# A minibinder against the Alteromonadaceae flavodoxin/nitric oxide synthase

A leucine in a loop, near the start of the target chain, is the landmark of this site: two helices and the tail of the starting binder all meet it. The target is a flavodoxin/nitric oxide synthase from Alteromonadaceae, possibly a single domain of that protein, and the binder has 78 residues. The structures and effects on binding described here come from computation, so they are plausible estimates and not measurements.

Target sequence: MHFDIMVGSVLGASEYVAEALLAAIKEAGHDGNCHFDPSISTLNKDNVLLICTSTHGAGDLPDNIESYAKSLENQDLQGVNAIIVGLGDSSYDTYCGAAMKMETLIVNQGATLLTEPLHIDVLNHPIPEDIAVDWFTAQLEKL

Starting binder: NGEEIKRRVYEGSQRHRSKAIDIFLTKDLSDEQKRNYEIVIEALKELLEFIEETEDVDLILDEYREMLKLMRKGVGGV

Predicted structure:
């Protein structure tokens, strides 16, 4: 499988998670790329779309993935397989709101979620890449 | 192990600070946002110095968790 990891980050936490996921993908004998400034020009519908995003403010998308999300509103994502990893803070009502917005968007456009989305509480898990890698490795065995 | 956790928190804090500096220098921020970024950037510098001087991983993780709260409050996220 080839994975395109689309990263939404405020101060780089999701970039660490994405880099760790890419290393786990390669260790499993697959390949992929991290996209730290996602663009619709990199969308390949034959690749697994892996959304890895933190949340900005009150449940908003980080700036670096917001334009990508707007571009996806005009795409037909039928036949696209997707995985969602979200970072958030469980003390807020809008916990992982960016990841949930991305989920709603890509499912509405026809994408298929390969797994239930992962939501990581960074206050309970200040090293979130370990949580993400353990989860992803277990999911990959099921695929 | 404790040395690996210390290294990863240090490297993560370096990236957080580098991103905050880049935003501070390149984005069109309000005066209040600029003050908040300056607070976060300085606090991250202090955290990096604390990590270098500290061997107790539990203390490092406690301080890092407080830094994550400050980043969320100050600039809206991590």
């Amino acid at each position: 499988m080839h994975f395109d990891i689309m990263v939404g980050s405020v101060l780089g936490a999701s970039e660490y998670v994405a880099e760790a996921l890419l290393a786990a993908i390669k260790e499993a004998g697959h390949d992929g790329n991290c996209h730290f400034d996602p663009s619709i020009s990199t969308l390949n519908k034959d690749n697994v779309l892996l959304i890895c995003t933190s949340t900005h403010g009150a449940g908003d998308l980080p700036d670096n993935i917001e334009s990508y999300a707007k571009s996806l509103e005009n795409q037909d994502l039928q036949g696209v397989n997707a995985i969602i990893v979200g970072l958030g803070d469980s003390s807020y009502d809008t916990y992982c709101g960016a990841a949930m917005k991305m989920e709603t968007l890509i499912v509405n456009q026809g994408a298929t979620l390969l797994t239930e989305p992962l939501h990581i509480d960074v206050l309970n898990h200040p090293i979130p890449e370990d949580i993400a890698v353990d989860w992803f490795t277990a999911q990959l065995e099921k695929l | 192990n404790g040395e690996e956790i210390k290294r990863r928190v240090y490297e993560g804090s370096q990236r957080h600070r580098s991103k905050a500096i880049d935003i501070f220098l390149t984005k069109d921020l309000s005066d209040e946002q600029k003050r908040n970024y300056e607070i976060v950037i300085e606090a991250l510098k202090e955290l990096l110095e604390f990590i270098e001087e500290t061997e107790d991983v539990d203390l490092i993780l406690d301080e890092y968790r407080e830094m994550l709260k400050l980043m969320r409050k100050g600039v809206g996220g991590v």

That leucine is target L11. The binder approaches it with H16 and K19 from helix 1, M71 and V75 from helix 3, and the backbone of its last residue, V78. Earlier turns of helix 3 lie along a second target loop, which carries V122, L123, P126 and I127.

Each step makes a substitution in the parent sequence, meaning the best design so far. Residues belong to the binder unless identified as the target's.

## Step 1: L68N

With L68N, predicted binding suffers. In helix 3, L68 rests against target V122 and P126, whereas asparagine only grazes the valine. A polar amide is probably a poor match for these two nonpolar side chains, and the parent sequence keeps its leucine.

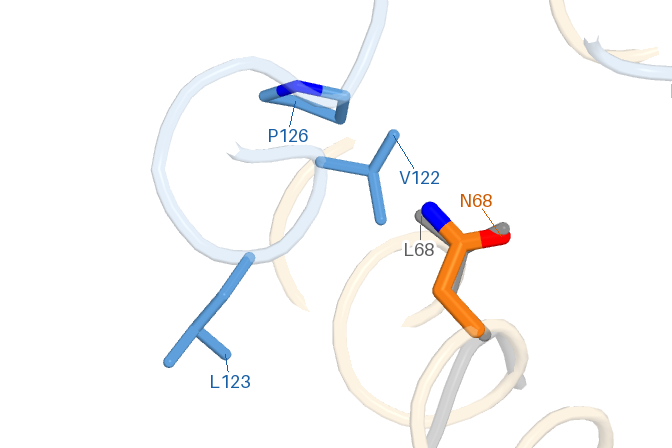
L68N near target V122, L123 and P126, with the old side chain in gray, the new one in orange and target residues in blue. Only one of the repeated predictions is pictured each time, with dashes for its possible hydrogen bonds; the description keeps to bonds found in a majority of the models.

## Step 2: V78S

What V78S does to modelled binding is weaken it greatly. The terminal valine forms backbone hydrogen bonds with target L11, G12 and A13, and nestles against target A13 and V122. The serine variant cannot be placed reliably on the target. Since serine has the same backbone groups, a nonpolar side chain may be needed to seat them.

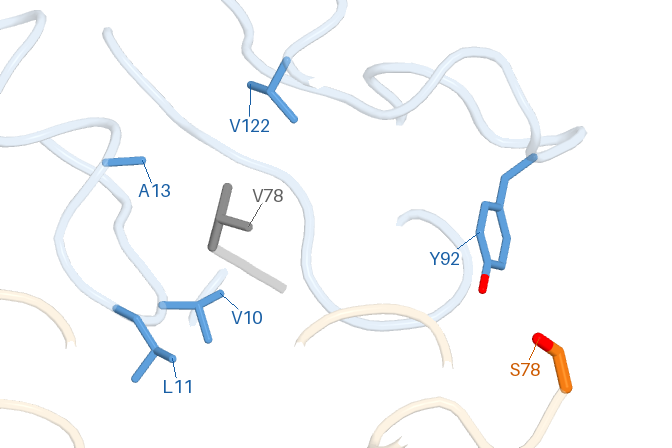
V78S, with the variant laid onto the earlier pose, near target V10, L11, A13, Y92 and V122.

## Step 3: R8L

Given R8L, the variant is expected to roughly equal the parent sequence in binding. This helix 1 position trades a salt bridge with target D130 for nonpolar contact with target I127. Elsewhere, R15 switches from target E15 and E19 to target E129, Y64 gains contacts with target V122 and L123, and R65 loses its hydrogen bond to the latter. Gains and losses may cancel, and the substitution is not carried forward.

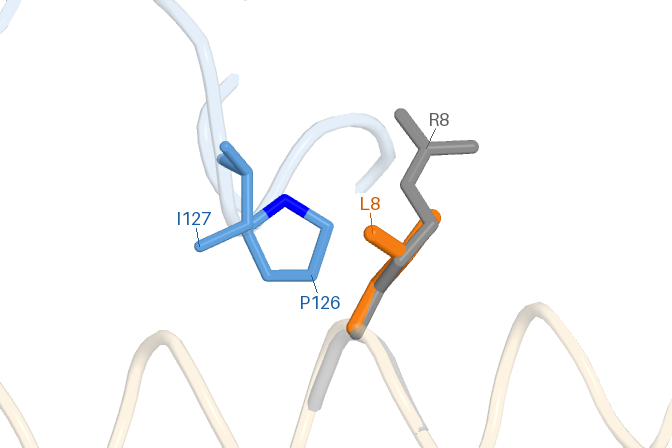
R8L, with the old binder laid onto the new pose, near target P126 and I127.

## Step 4: R15Y

With R15Y, the binder is predicted to hold the target more tightly. The helix 1 arginine touches target G12 and forms salt bridges with target E15 and E19. Tyrosine keeps the glycine contact, lies against target E15 and Y16, and hydrogen-bonds to that glutamate. Meanwhile R8 leaves target D130 and meets target Y16.

A ring that covers surface while still offering a hydrogen bond is plausibly worth more here than salt bridges, which compete with water. R15Y joins the parent sequence.

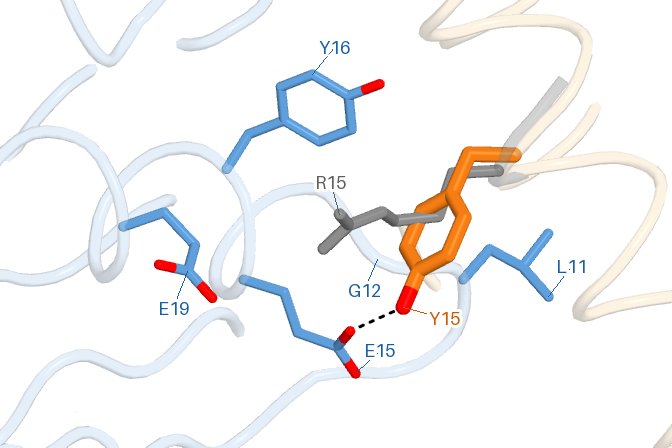
R15Y beside target L11, G12, E15, Y16 and E19.

## Step 5: Y64K

Relative to the new parent sequence, Y64K is predicted to be highly detrimental to binding. Both residues reach target P126 from helix 3, but a flexible lysine probably covers proline less well than an aromatic ring does. Helix 1 also changes partners: R8 gives up target Y16 and I127 for target D130, E11 loses its hydrogen bond to target Y16, and V9 meets target I127. Tyrosine stays.

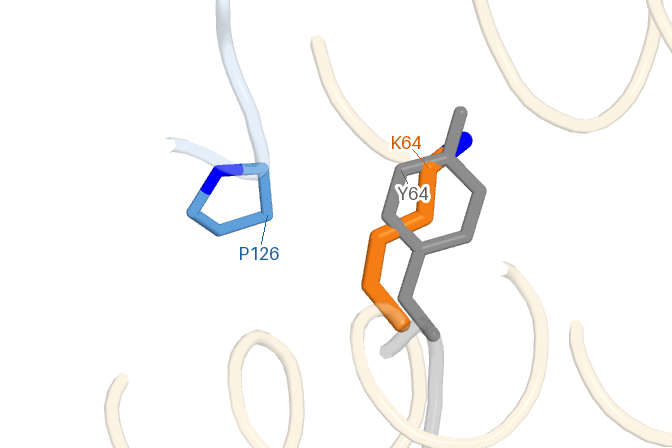
Y64K beside target P126.

## Step 6: G76S

In the case of G76S, computed binding suffers severely. G76, in the tail after helix 3, makes a backbone-to-backbone hydrogen bond with target G57, and with serine no dependable arrangement of the complex emerges. Glycine may permit a turn or a close approach that a side chain obstructs, and it is retained.

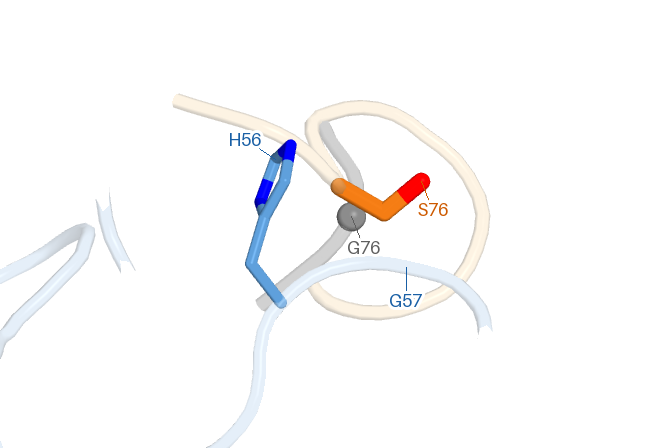
G76S, superposed on the earlier pose, near target H56 and G57.

## Step 7: E11A

The predicted effect of E11A is to weaken binding sharply. E11 in helix 1 shares a hydrogen bond involving backbone with target Y16. Alanine scarcely reaches that tyrosine, and R8 loses contact with it too. The glutamate, which is kept, may help organize this part of the interface, perhaps by steadying R8 one helical turn away.

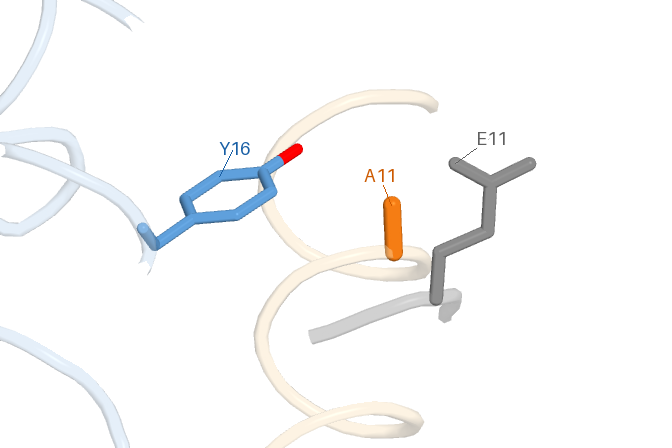
E11A beside target Y16.

## Step 8: R8F

Given R8F, the variant is expected to fall far short of the parent sequence in binding. Now that Y15 is present, R8 lies against target Y16, I127 and E129 and forms a salt bridge with that glutamate. Phenylalanine leaves the binder's placement uncertain. Its rigid, uncharged ring may fit badly where a flexible chain lies, and it is not adopted.

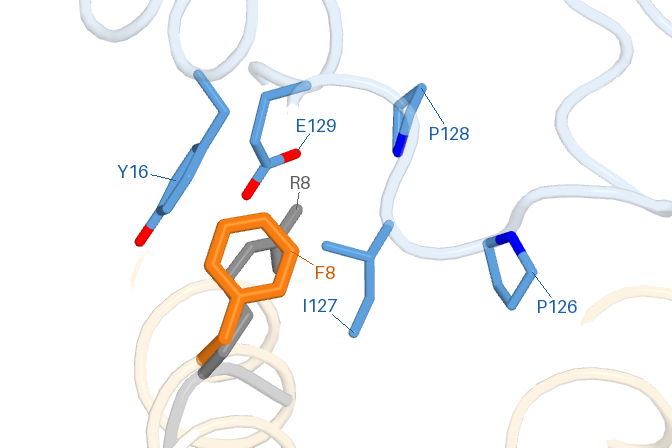
R8F, laid onto the earlier pose, near target Y16, I127 and E129.

## Step 9: G76R

With G76R, the modelled binder appears to bind much less tightly. No trustworthy complex is obtained, so the fate of the backbone bond to target G57 is unknown. Long, charged arginine fares like small, neutral serine, which suggests that the loss of glycine is what matters.

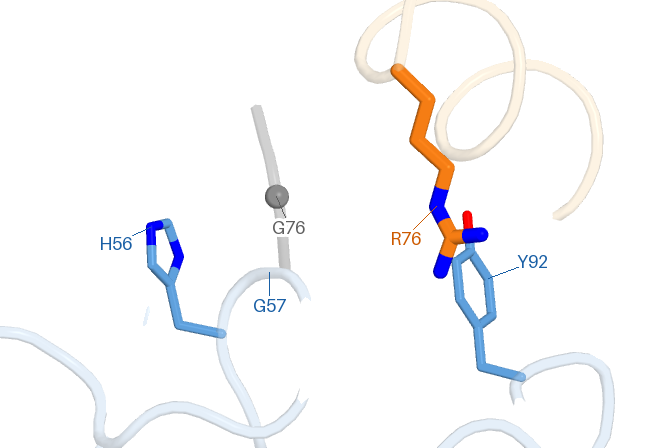
G76R, superposed on the earlier pose, near target H56, G57 and Y92.

## Step 10: V75P

V75P is, by prediction, very harmful to binding. V75 sits at the end of helix 3 against target L11, and the proline variant has no well-defined position on the target. Proline lacks a backbone amide hydrogen and restricts the chain, so it may distort the helix end and misdirect the tail. Valine remains.

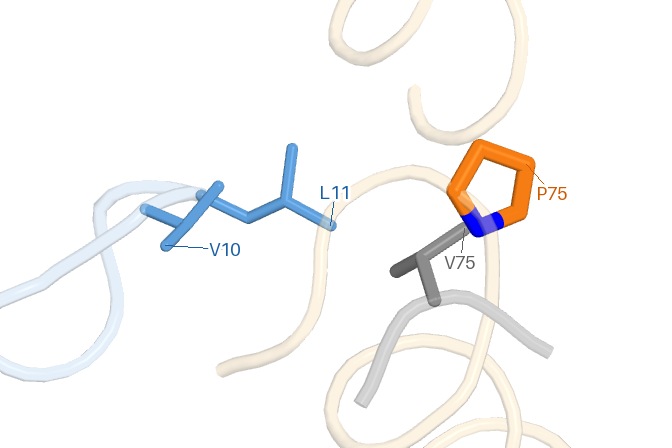
V75P beside target V10 and L11.

## Step 11: R8Y

As for R8Y, predicted binding suffers heavily. The arginine's contacts with target Y16, I127 and E129 give way to a complex too uncertain to interpret. Adding a hydroxyl to the ring brings no evident rescue, consistent with aromatic bulk being unsuitable at this position.

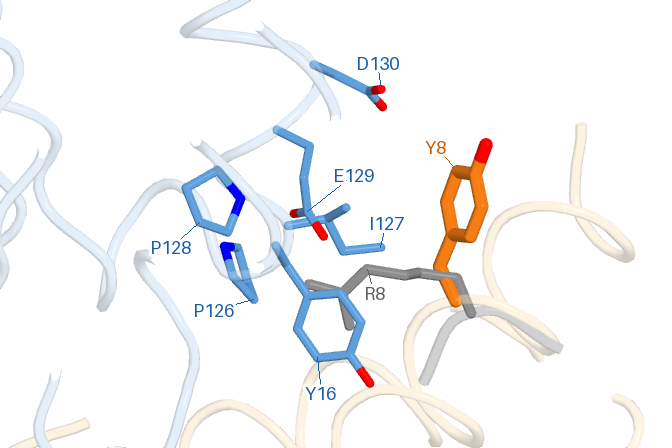
R8Y near target Y16, I127, E129 and D130.

## Step 12: R8K

What R8K does to computed binding is weaken it, though less than either ring does. Lysine still touches target I127, as V9 now also does, but it pairs with target D130 in place of E129 and misses target Y16. Positive charge alone therefore seems insufficient, and arginine's broad guanidinium group may fit better. Leucine's neutral result in step 3 comes from an earlier parent sequence, where R8 has no contact with target Y16 to lose. R8 stays.

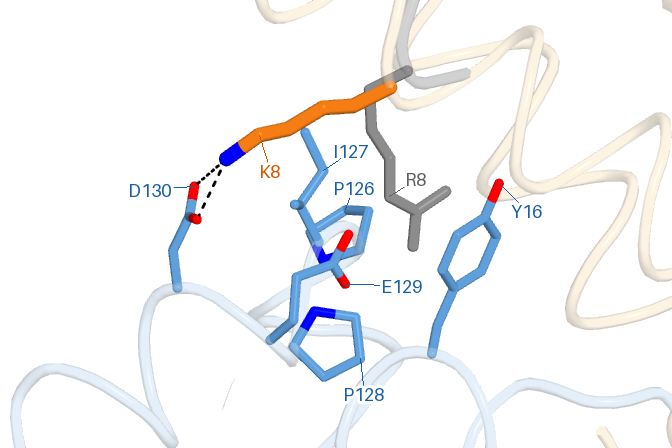
R8K near target Y16, I127, E129 and D130.

## Step 13: G76T

Given G76T, the variant is expected to bind far more weakly than the parent sequence. It yields no credible bound structure in which to look for the bond to target G57. Threonine branches right beside the backbone and is probably ill suited to the shape that glycine takes here.

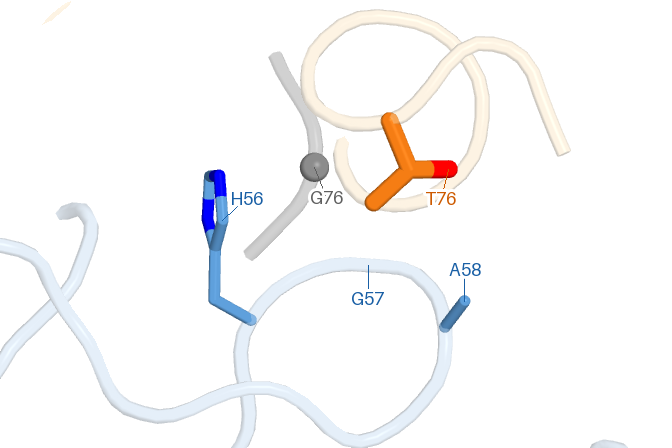
G76T beside target H56, G57 and A58.

## Step 14: G76L

With G76L, the binder is predicted to grip the target much less firmly, and its placement is again unresolved. A nonpolar side chain thus does no better next to target G57 than polar or charged ones. Backbone geometry or lack of room is the likeliest common cause, and G76 is kept.

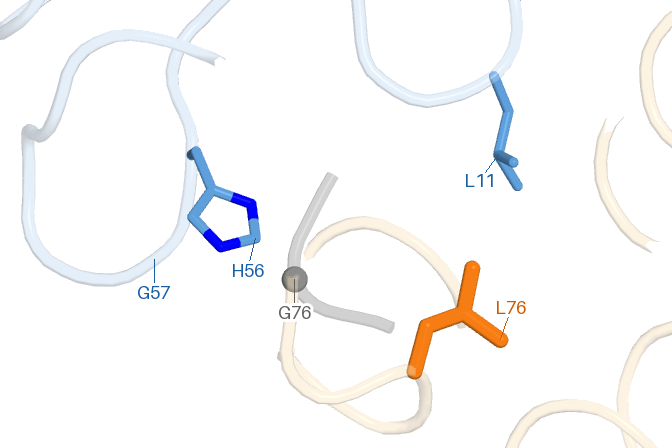
G76L, laid onto the earlier pose, near target L11, H56 and G57.

## Step 15: V78Y

Relative to the parent sequence, V78Y is predicted to be beneficial for binding. Valine touches target A13 and makes backbone hydrogen bonds with target L11, G12 and A13. Of those bonds, tyrosine keeps only the one to target L11, but it lies against target A13, S54, G88 and V122 and hydrogen-bonds to the backbone of target G88 and D89. A20 also comes into contact with target L11.

The ring appears to fill a recess that valine only partly occupies, bringing a hydroxyl within reach of polar backbone groups. Serine, in step 2, offers a hydroxyl without that bulk or reach. V78Y joins R15Y in the parent sequence.

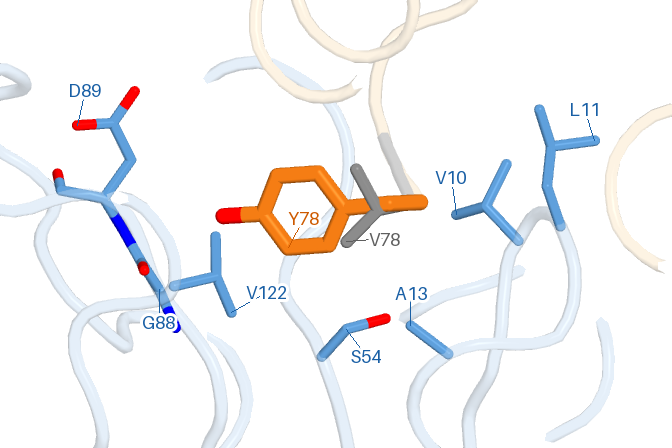
V78Y among target L11, A13, S54, G88, D89 and V122.

## Step 16: R7E

On the matter of R7E, modelled binding suffers. Neither residue at this helix 1 position makes a lasting contact with the target, but neighboring R8 leaves target Y16 and I127 and pairs with target D130. Reversing a charge near an acidic surface may be unfavorable even at a distance. R7 is retained.

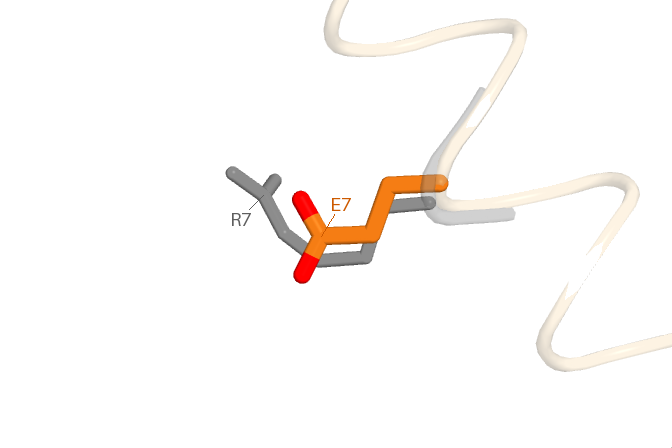
R7E, with no target residue close enough to be drawn.

## Step 17: R65I

The expected effect of R65I is to weaken binding. R65 in helix 3 leans on target L123 and hydrogen-bonds to its backbone. Isoleucine touches target L123 and P126, but its side chain cannot make that bond. R8 again shifts toward target D130, and Y78 loses contact with target G88. The added nonpolar contact apparently does not repay these losses, so R65 stays.

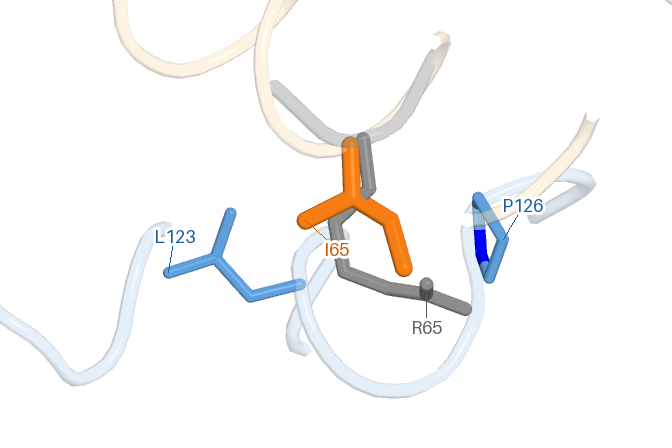
R65I beside target L123 and P126.

## Step 18: F24Y

Given F24Y, the variant is expected to fall short of the parent sequence in binding. Neither ring at this helix 1 position engages the target consistently, although R8 loses target Y16 and gains a salt bridge with target D130. The contacts do not clearly explain the result, and phenylalanine is kept.

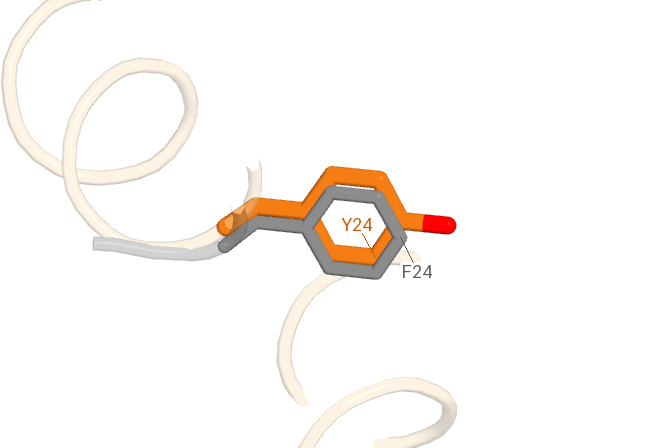
F24Y, with no target residue near enough to be shown.

## Step 19: G12Q

With G12Q, the modelled binder appears to bind about as tightly as before. The helix 1 glycine only brushes target Y16, whereas glutamine rests against it and hydrogen-bonds to target E129. However, I5 loses target I127, and R8 leaves target Y16 and I127 while pairing with target D130. The new contacts may simply offset those displaced, and the parent sequence is unchanged.

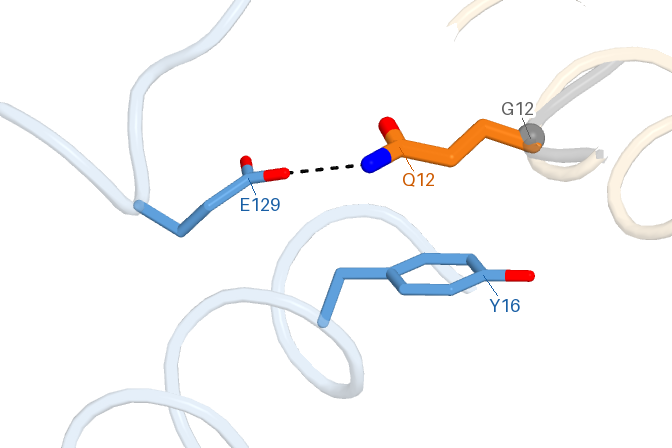
G12Q beside target Y16 and E129.

## The resulting design

The best design is R15Y+V78Y. It is predicted to bind far better than the starting binder, and its interface is modelled with confidence.

Final binder: NGEEIKRRVYEGSQYHRSKAIDIFLTKDLSDEQKRNYEIVIEALKELLEFIEETEDVDLILDEYREMLKLMRKGVGGY

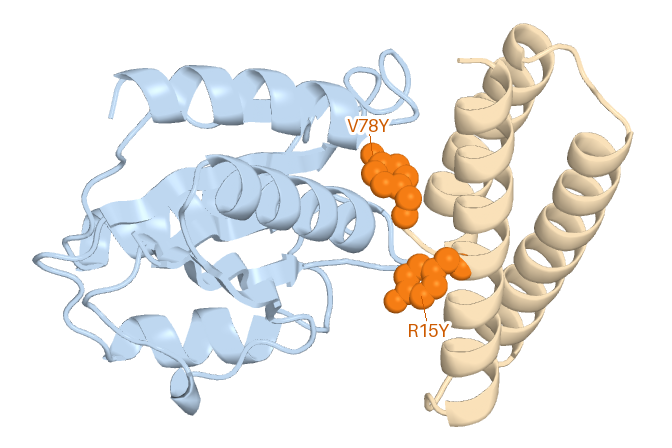
The whole final complex, with the target in pale blue, the binder in pale orange and the side chains changed by R15Y+V78Y as orange spheres.

## What this target wants from a binder

The predictions favor a binder that surrounds target L11, here with H16, K19, A20, M71 and V75, and places tyrosines at positions 15 and 78. Y15 covers target G12, E15 and Y16, while Y78 reaches target S54, G88 and D89. Each combines a broad ring with hydrogen bonding. The tail does best with glycine at 76, bonded to the backbone of target G57. Every side chain tried there is strongly disfavored, as are proline at 75 and serine at 78.

Along the target loop from V122 to I127, the predictions favor an aromatic ring at binder position 64, a nonpolar leucine at 68, and an arginine at 65 that can bond to the target backbone. Lysine at 64, asparagine at 68 and isoleucine at 65 all lower predicted binding.

Near target Y16 and E129, the favored arrangement is arginine at 8 with glutamate at 11. With Y15 present, aromatic rings or lysine at 8 and alanine at 11 are best avoided, while position 12 accepts glutamine without gain. R7 and F24 are also preferred to the replacements tried, so a position with no steady target contact is not necessarily free to change.